# Reading the interface of a minibinder for a PaREP1 protein

Target, a PaREP1 family protein from Acidianus: MTSIDIPEGIYLELKKKSEISNKPIEDILTDIVLSTLNTEEEIRVLQSLSYEMEKRGDLLEEKGDLVSAGEAYWKSLSFILKAIGLRLGFEISTYQDYFSIIDYLSYKTGRNSLIVDFLNSEKLHGEFHPRPQDDNSFTIRRSHLKTLLTVLRQMITQTEITY

Starting binder, 89 residues: GEEEELEEIKTSFEKIYDYLIENFTDADGVALAKEFLDGYKLAVESGDSDEIDRAFRAVFRKRRPFLKKHRKARRAIFGFLALALKRFN

In silico complex, binder last:
């Protein structure tokens, strides 16, 4: 985790954006920085962010904070899917767009397991209340998420070998 | 089977194409509709999922600013690509 000092006027504008969009300031800053990158830079940064969020999920799960872990894991998945979307020329902007990319990838590769893995993984997002440390459903969902991340990361490197 | 699958693709194409020409009359919208038509023709004529995928991905990259602004069109055309891959792959 990193911290910085920013002018109060800048912080107040970030806070306004955060309140209007119902997103944390961290997410607002991430969106702003990504918007300044060219497509290839954005793809690389999204892949890096995906890895970083997965590690954050691992740490939070180990501490027993399953609600926060689930959100971090979901962010990890969302970042790699956004990177794949950019590679395809399809920018994700709505929740439905994640399903669209998973459907496309499933049909393109003949891997129905992508759909199953995604349906379990999305349940890590916003559906969890605080859970006991021995919640088997979280463990199952995280396992599907880890499998999905591995496959998606392999796919994005393959799509760089073109034509 | 195969005639019903081709009819499903044709019906999906016609619905989306009609939506595009009805809702977008500017140069970028007209160009997108033509490119979508060309992609449909490629799909029907070749049945080659790799060629279809490559052609539509090129359209998405070329028309990214327009499709970012018009999410319904973007979702519809991407859904058509997924349908085509489902039927031809």
């Amino acid at each position: 985790m990193t911290s910085i000092d920013i002018p109060e006027g800048i912080y107040l504008e970030l806070k306004k954006k955060s309140e209007i969009s119902n997103k944390p300031i961290e997410d607002i800053l991430t969106d702003i920085v990504l918007s300044t990158l060219n497509t290839e830079e954005e793809i690389r940064v999204l892949q890096s962010l995906s890895y970083e969020m997965e590690k954050r999920g691992d740490l939070l799960e180990e501490k027993g904070d399953l609600v926060s872990a689930g959100e971090a894991y979901w962010k990890s998945l969302s970042f790699i899917l956004k990177a794949i979307g950019l590679r395809l020329g399809f920018e994700i902007s709505t929740y439905q767009d994640y399903f669209s990319i998973i459907d496309y990838l499933s049909y393109k590769t003949g891997r129905n397991s992508l759909i199953v893995d995604f349906l379990n993984s999305e349940k890590l997002h916003g559906e969890f209340h605080p859970r006991p440390q021995d919640d088997n459903s979280f463990t199952i969902r995280r396992s599907h998420l880890k499998t999905l991340l591995t496959v998606l990361r392999q796919m994005i490197t393959q799509t760089e070998i073109t034509y | 089977g195969e005639e019903e699958e081709l009819e499903e693709i044709k019906t999906s194409f016609e619905k989306i194409y009609d939506y595009l020409i009805e809702n977008f009359t500017d140069a970028d919208g007209v160009a997108l509709a033509k490119e979508f038509l060309d992609g449909y023709k490629l799909a029907v004529e070749s049945g080659d999922s790799d060629e279809i995928d490559r052609a539509f991905r090129a359209v998405f990259r070329k028309r990214r600013p327009f499709l970012k602004k018009h999410r319904k069109a973007r979702r519809a055309i991407f859904g058509f690509l997924a349908l085509a891959l489902k039927r031809f792959n």

The site combines a helical surface of the target, bearing Asp97, Ser100, Ile101, Tyr104, Tyr107 and Lys108, with the neighboring stretch from Leu86 to Thr94. The binder meets it mainly through helices 3 and 4. All structures and changes in binding described here are computed, and none has been checked by experiment. Each variant is compared with the baseline, the best design up to that point.

## The Gly89 loop, Ser100 and the binder's first helix

Phe60Leu/Gly79Asn changes both contact helices. The binder's Phe60 lies against target Gly89, while its Gly79 has no stable partner. The pair is predicted to improve binding and becomes the baseline. Leu60 still covers Gly89, and Asn79 hydrogen-bonds to target Ser100. Elsewhere, the binder's Phe78 gains contact with target Leu88, though salt bridges to target Glu91 and Asp97 lapse. The new hydrogen bond may help, but neither substitution can be credited separately.

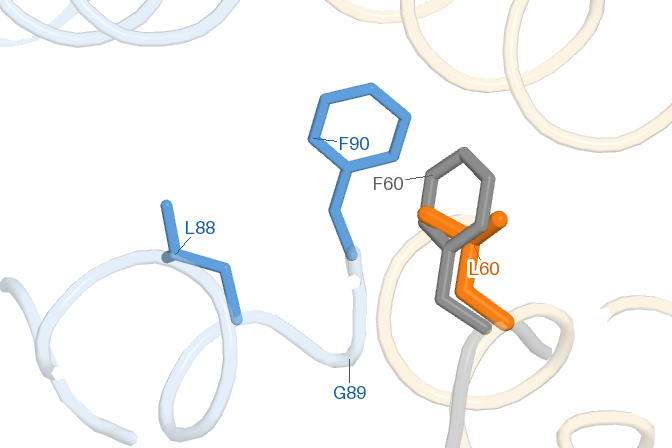
Phe60Leu beside target Leu88, Gly89 and Phe90, with the old side chain gray, the new one orange and the target's residues blue. Here and below, any dashes link polar atoms that lie close in one sampled model; the text goes by what most predictions agree on, which may be fewer bonds.

Ile16Val shortens a side chain in binder helix 1 that makes no lasting contact with the target. It is predicted to be neutral, and Ile16 stays. Valine is equally uninvolved, so the missing carbon probably matters little to the interface.

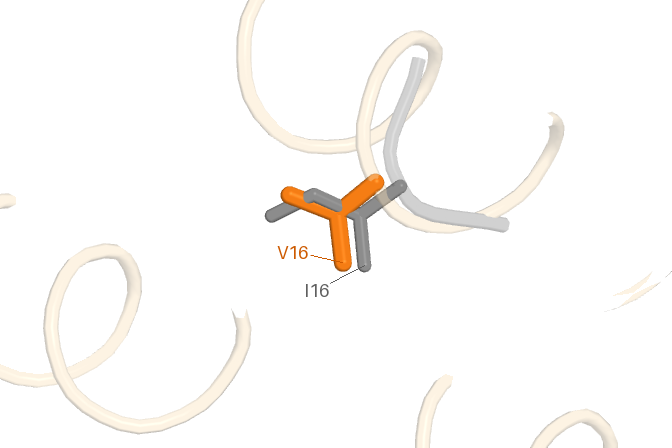
Ile16Val, with no target residue near enough to draw.

## The tyrosine face and the target's C terminus

Lys86Ile replaces a binder helix 4 lysine that rests on target Tyr107. The variant ranks far lower and is dropped. No reliable bound arrangement emerges, so the cause is uncertain. Lysine's long, flexible chain may lie along the ring in a way that branched isoleucine cannot.

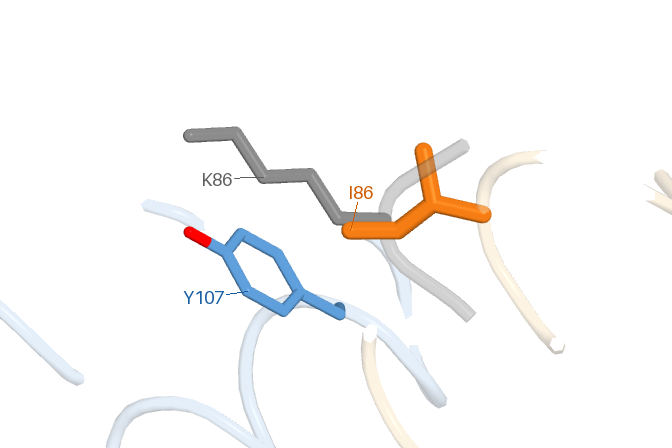
Lys86Ile next to target Tyr107.

In Asp50Ala/Leu81Ser, the binder gives up a helix 3 aspartate that grazes target Lys108 and a helix 4 leucine that sits against target Tyr104. The predicted effect is strongly negative, and the pair is discarded. The binder cannot be placed with confidence. Losing nonpolar cover for the tyrosine is a plausible cause, although Asp50Ala may contribute.

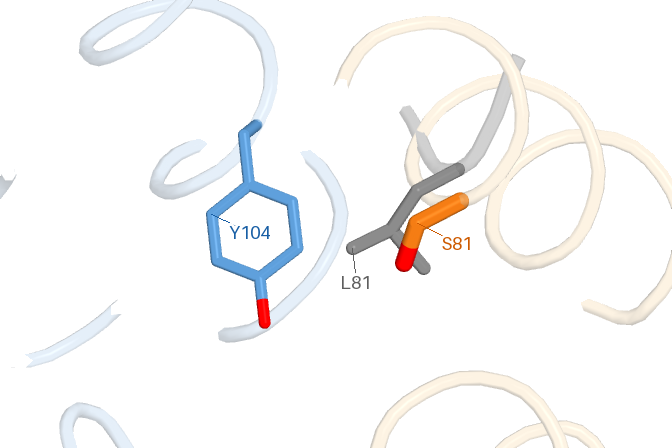
Leu81Ser next to target Tyr104.

Asp50Ile/Arg57Pro alters the same aspartate together with binder Arg57, which contacts target Leu88, Thr162 and Tyr163 and hydrogen-bonds to the Thr162 backbone. This combination is predicted to impair binding severely, so the baseline stands. Again there is no trustworthy complex. Proline would remove the arginine's reach and could distort helix 3, but both of these double variants also lose Asp50, whose role remains unresolved.

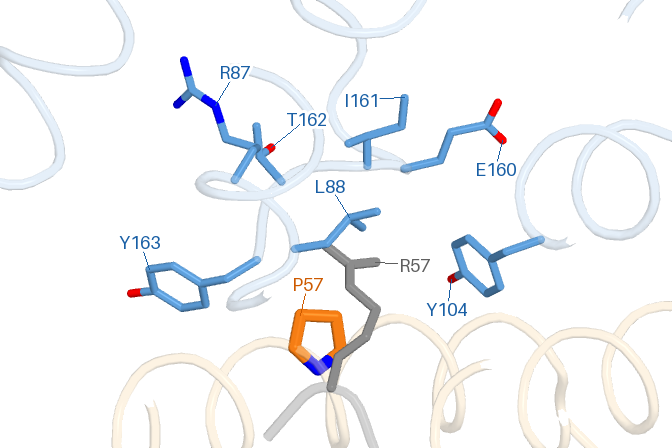
Arg57Pro among target residues including Leu88, Thr162 and Tyr163.

## Around the stretch from Glu91 to Asp97

Arg71Pro falls near the start of binder helix 4, where the arginine leans on target Ser93. It is predicted to be beneficial and is carried forward. Pro71 only brushes Ser93, so contacts do not explain the gain. Proline often suits the first turn of a helix and may steady the backbone here.

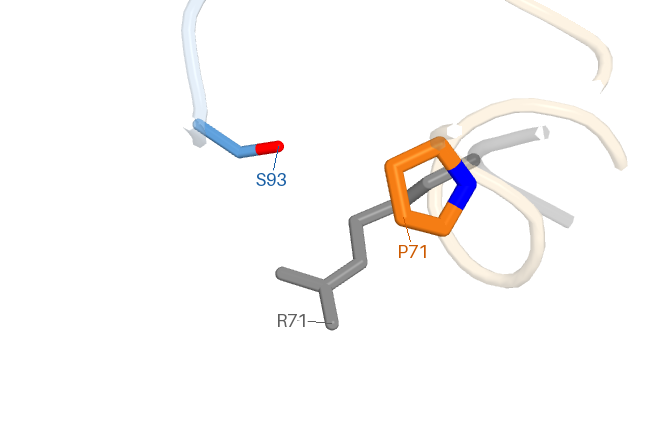
Arg71Pro beside target Ser93.

Ser46Thr adds a methyl group in binder helix 2, at a position without a regular target partner. The variant ranks about level with the baseline and is not kept. Thr46 also stays clear of the target, and a new contact between binder Arg61 and target Tyr163 brings no evident advantage.

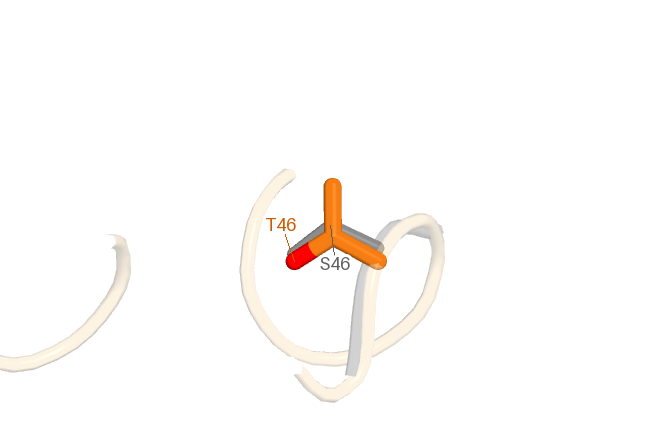
Ser46Thr, which has no target residue within drawing range.

Arg75Met/Asn79Leu makes two polar positions of binder helix 4 hydrophobic. Arg75 hydrogen-bonds to target Thr94 and Gln96 and forms a salt bridge with Asp97, while Asn79 bonds to target Ser100. The pair is predicted to be highly damaging and is set aside. It yields no dependable binding geometry. Neither new side chain can replace those polar interactions, a likely explanation, though the blame cannot be divided.

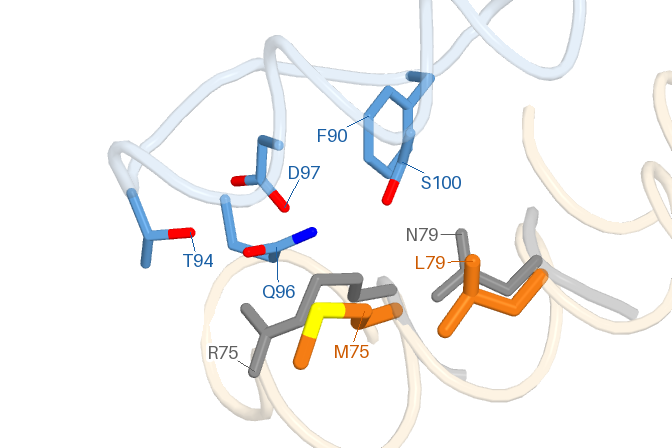
Arg75Met/Asn79Leu facing target Phe90, Thr94, Gln96, Asp97 and Ser100.

Lys68Glu reverses the charge of a binder helix 3 residue that lightly touches target Glu91. The predicted effect is negative, and lysine is retained. Glu68 brings its carboxylate close to that of Glu91, so repulsion is the probable cause.

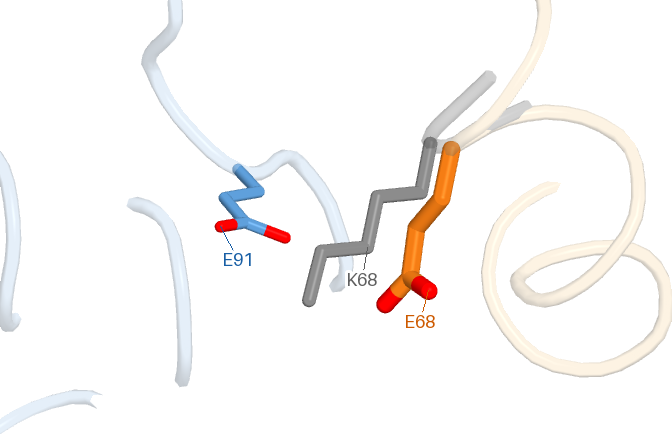
Lys68Glu opposite target Glu91.

Arg74Met replaces a well-connected residue of binder helix 4. The arginine lies on target Phe90, hydrogen-bonds to Ser93 and the Glu91 backbone, and pairs with Asp97. The substitution is predicted to be advantageous and joins the baseline. Met74 settles against Phe90 and Glu91, while binder Arg75 picks up a hydrogen bond to Ser93. Methionine may cover the aromatic ring without the cost of stripping water from a charge, leaving the polar work to its neighbor.

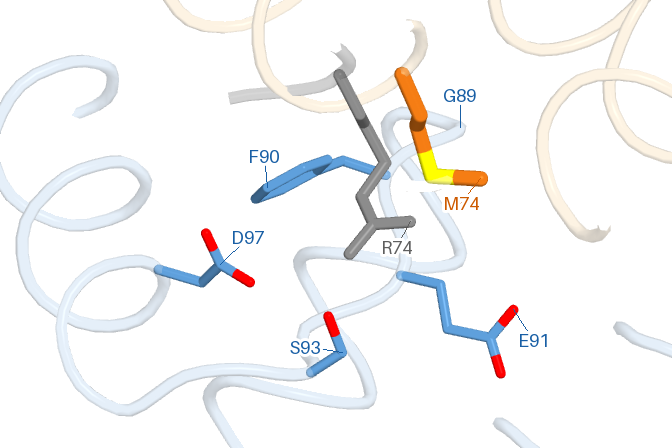
Arg74Met near target Gly89, Phe90, Glu91, Ser93 and Asp97.

## The surroundings of Tyr104 and Glu91

Asp53Glu lengthens an acidic side chain in binder helix 3. Asp53 nestles against target Tyr104 and Lys108, with a hydrogen bond to the first and a salt bridge to the second. The variant ranks much lower and is rejected. Glu53 keeps these interactions, and the only loss is a hydrogen bond from binder Arg57 to the target's Tyr163 backbone. That hardly accounts for so large a drop, although the longer chain may fit with strain.

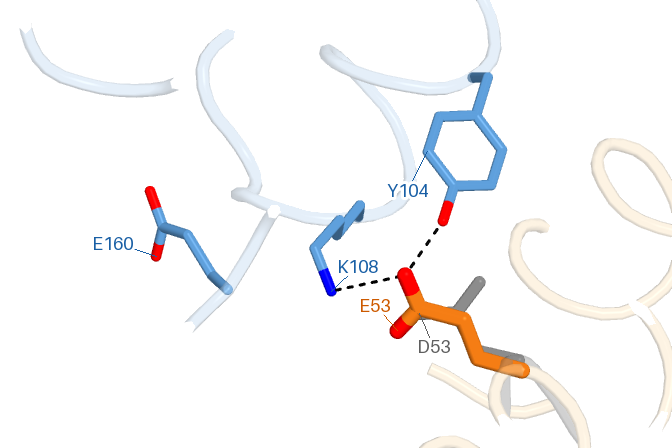
Asp53Glu with target Tyr104, Lys108 and Glu160.

Ala82Ile enlarges a binder helix 4 residue that touches target Tyr104. It is predicted to be deleterious, so alanine remains. Ile82 also reaches target Ser100, and binder Lys86 gains a salt bridge to target Asp103. However, binder Leu85 and Asn89 both lose their hold on target Lys108, suggesting that the added bulk pushes the end of the helix away.

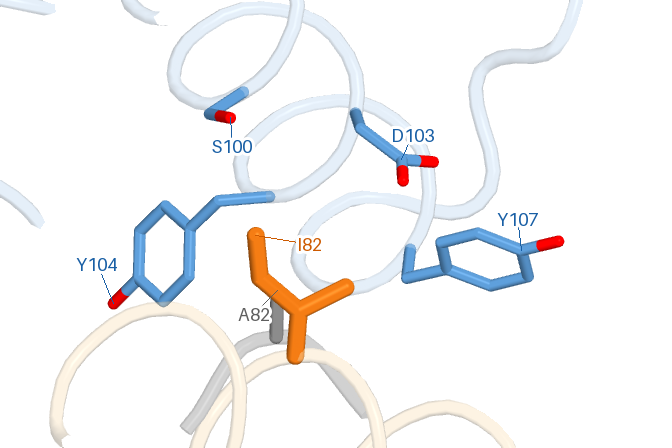
Ala82Ile against target Ser100, Asp103, Tyr104 and Tyr107.

Lys68Arg keeps the positive charge at a binder position that now rests against target Glu91. It is predicted to be tolerated, with no real gain, and is not adopted. Arg68 adds a salt bridge to Glu91. Taken with Lys68Glu, this suggests that avoiding like charges matters more here than forming an ion pair.

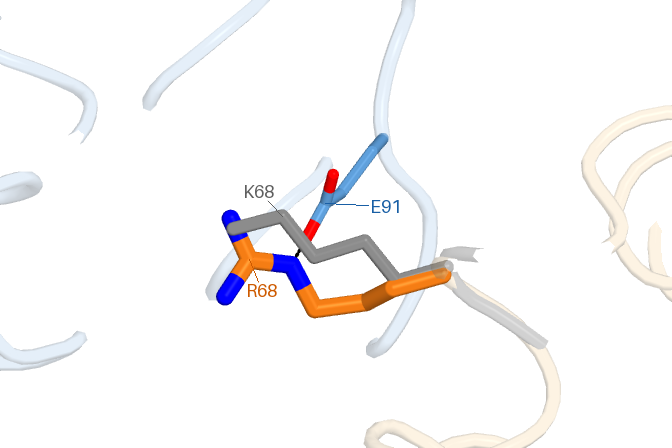
Lys68Arg opposite target Glu91.

Phe78Ala removes a ring from binder helix 4 that sits among target Leu88, Phe90, Ser100, Ile101 and Tyr104. The predicted effect is sharply negative, and Phe78 is kept. No convincing complex forms in the model. Alanine probably leaves this largely hydrophobic pocket unfilled.

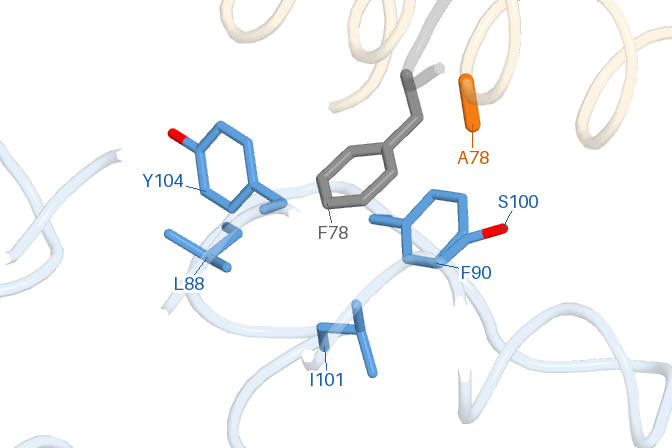
Phe78Ala surrounded by target Leu88, Phe90, Ser100, Ile101 and Tyr104.

Asp53Lys puts a positive charge in place of the binder aspartate that bonds to target Tyr104 and Lys108. It is predicted to impair binding greatly and is left out. The binder's position becomes uncertain. Repulsion from Lys108 is plausible, but glutamate also fares badly, so both the length and the charge of aspartate seem to matter.

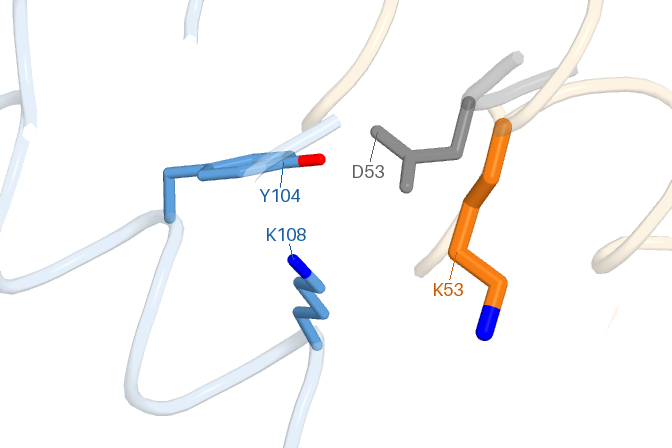
Asp53Lys facing target Tyr104 and Lys108.

## What the target wants

The best design carries Phe60Leu/Arg71Pro/Arg74Met/Gly79Asn. It ranks far higher than the starting binder, and its interface is predicted with confidence.

Final binder: GEEEELEEIKTSFEKIYDYLIENFTDADGVALAKEFLDGYKLAVESGDSDEIDRAFRAVLRKRRPFLKKHPKAMRAIFNFLALALKRFN

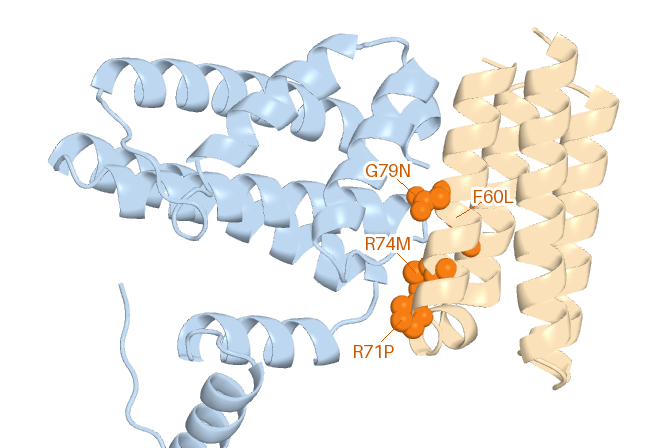
The whole final complex, with the target pale blue, the binder pale orange and side chains that differ from the start as orange spheres.

The predictions favor a hydrophobic center, with binder Phe78 in the pocket between target Phe90 and Tyr104, and Met74 on Phe90. Binder Leu81, Leu85 and a small Ala82 line target Tyr104, while Lys86 lies along Tyr107.

Around this center, they favor well-placed polar groups: specifically aspartate at binder position 53 for target Tyr104 and Lys108, and lysine or arginine at 68 opposite target Glu91. Binder Arg75 and Asn79 suit target Asp97 and Ser100, and Arg57 reaches the target's C terminus, although these positions, like Leu60 and Leu81, change only in double variants. Proline is favored near the start of helix 4.

The changes to avoid, by the same predictions, are emptying the pocket at binder position 78, placing isoleucine at 82 or 86, lengthening or reversing the charge at 53, and putting an acid at 68.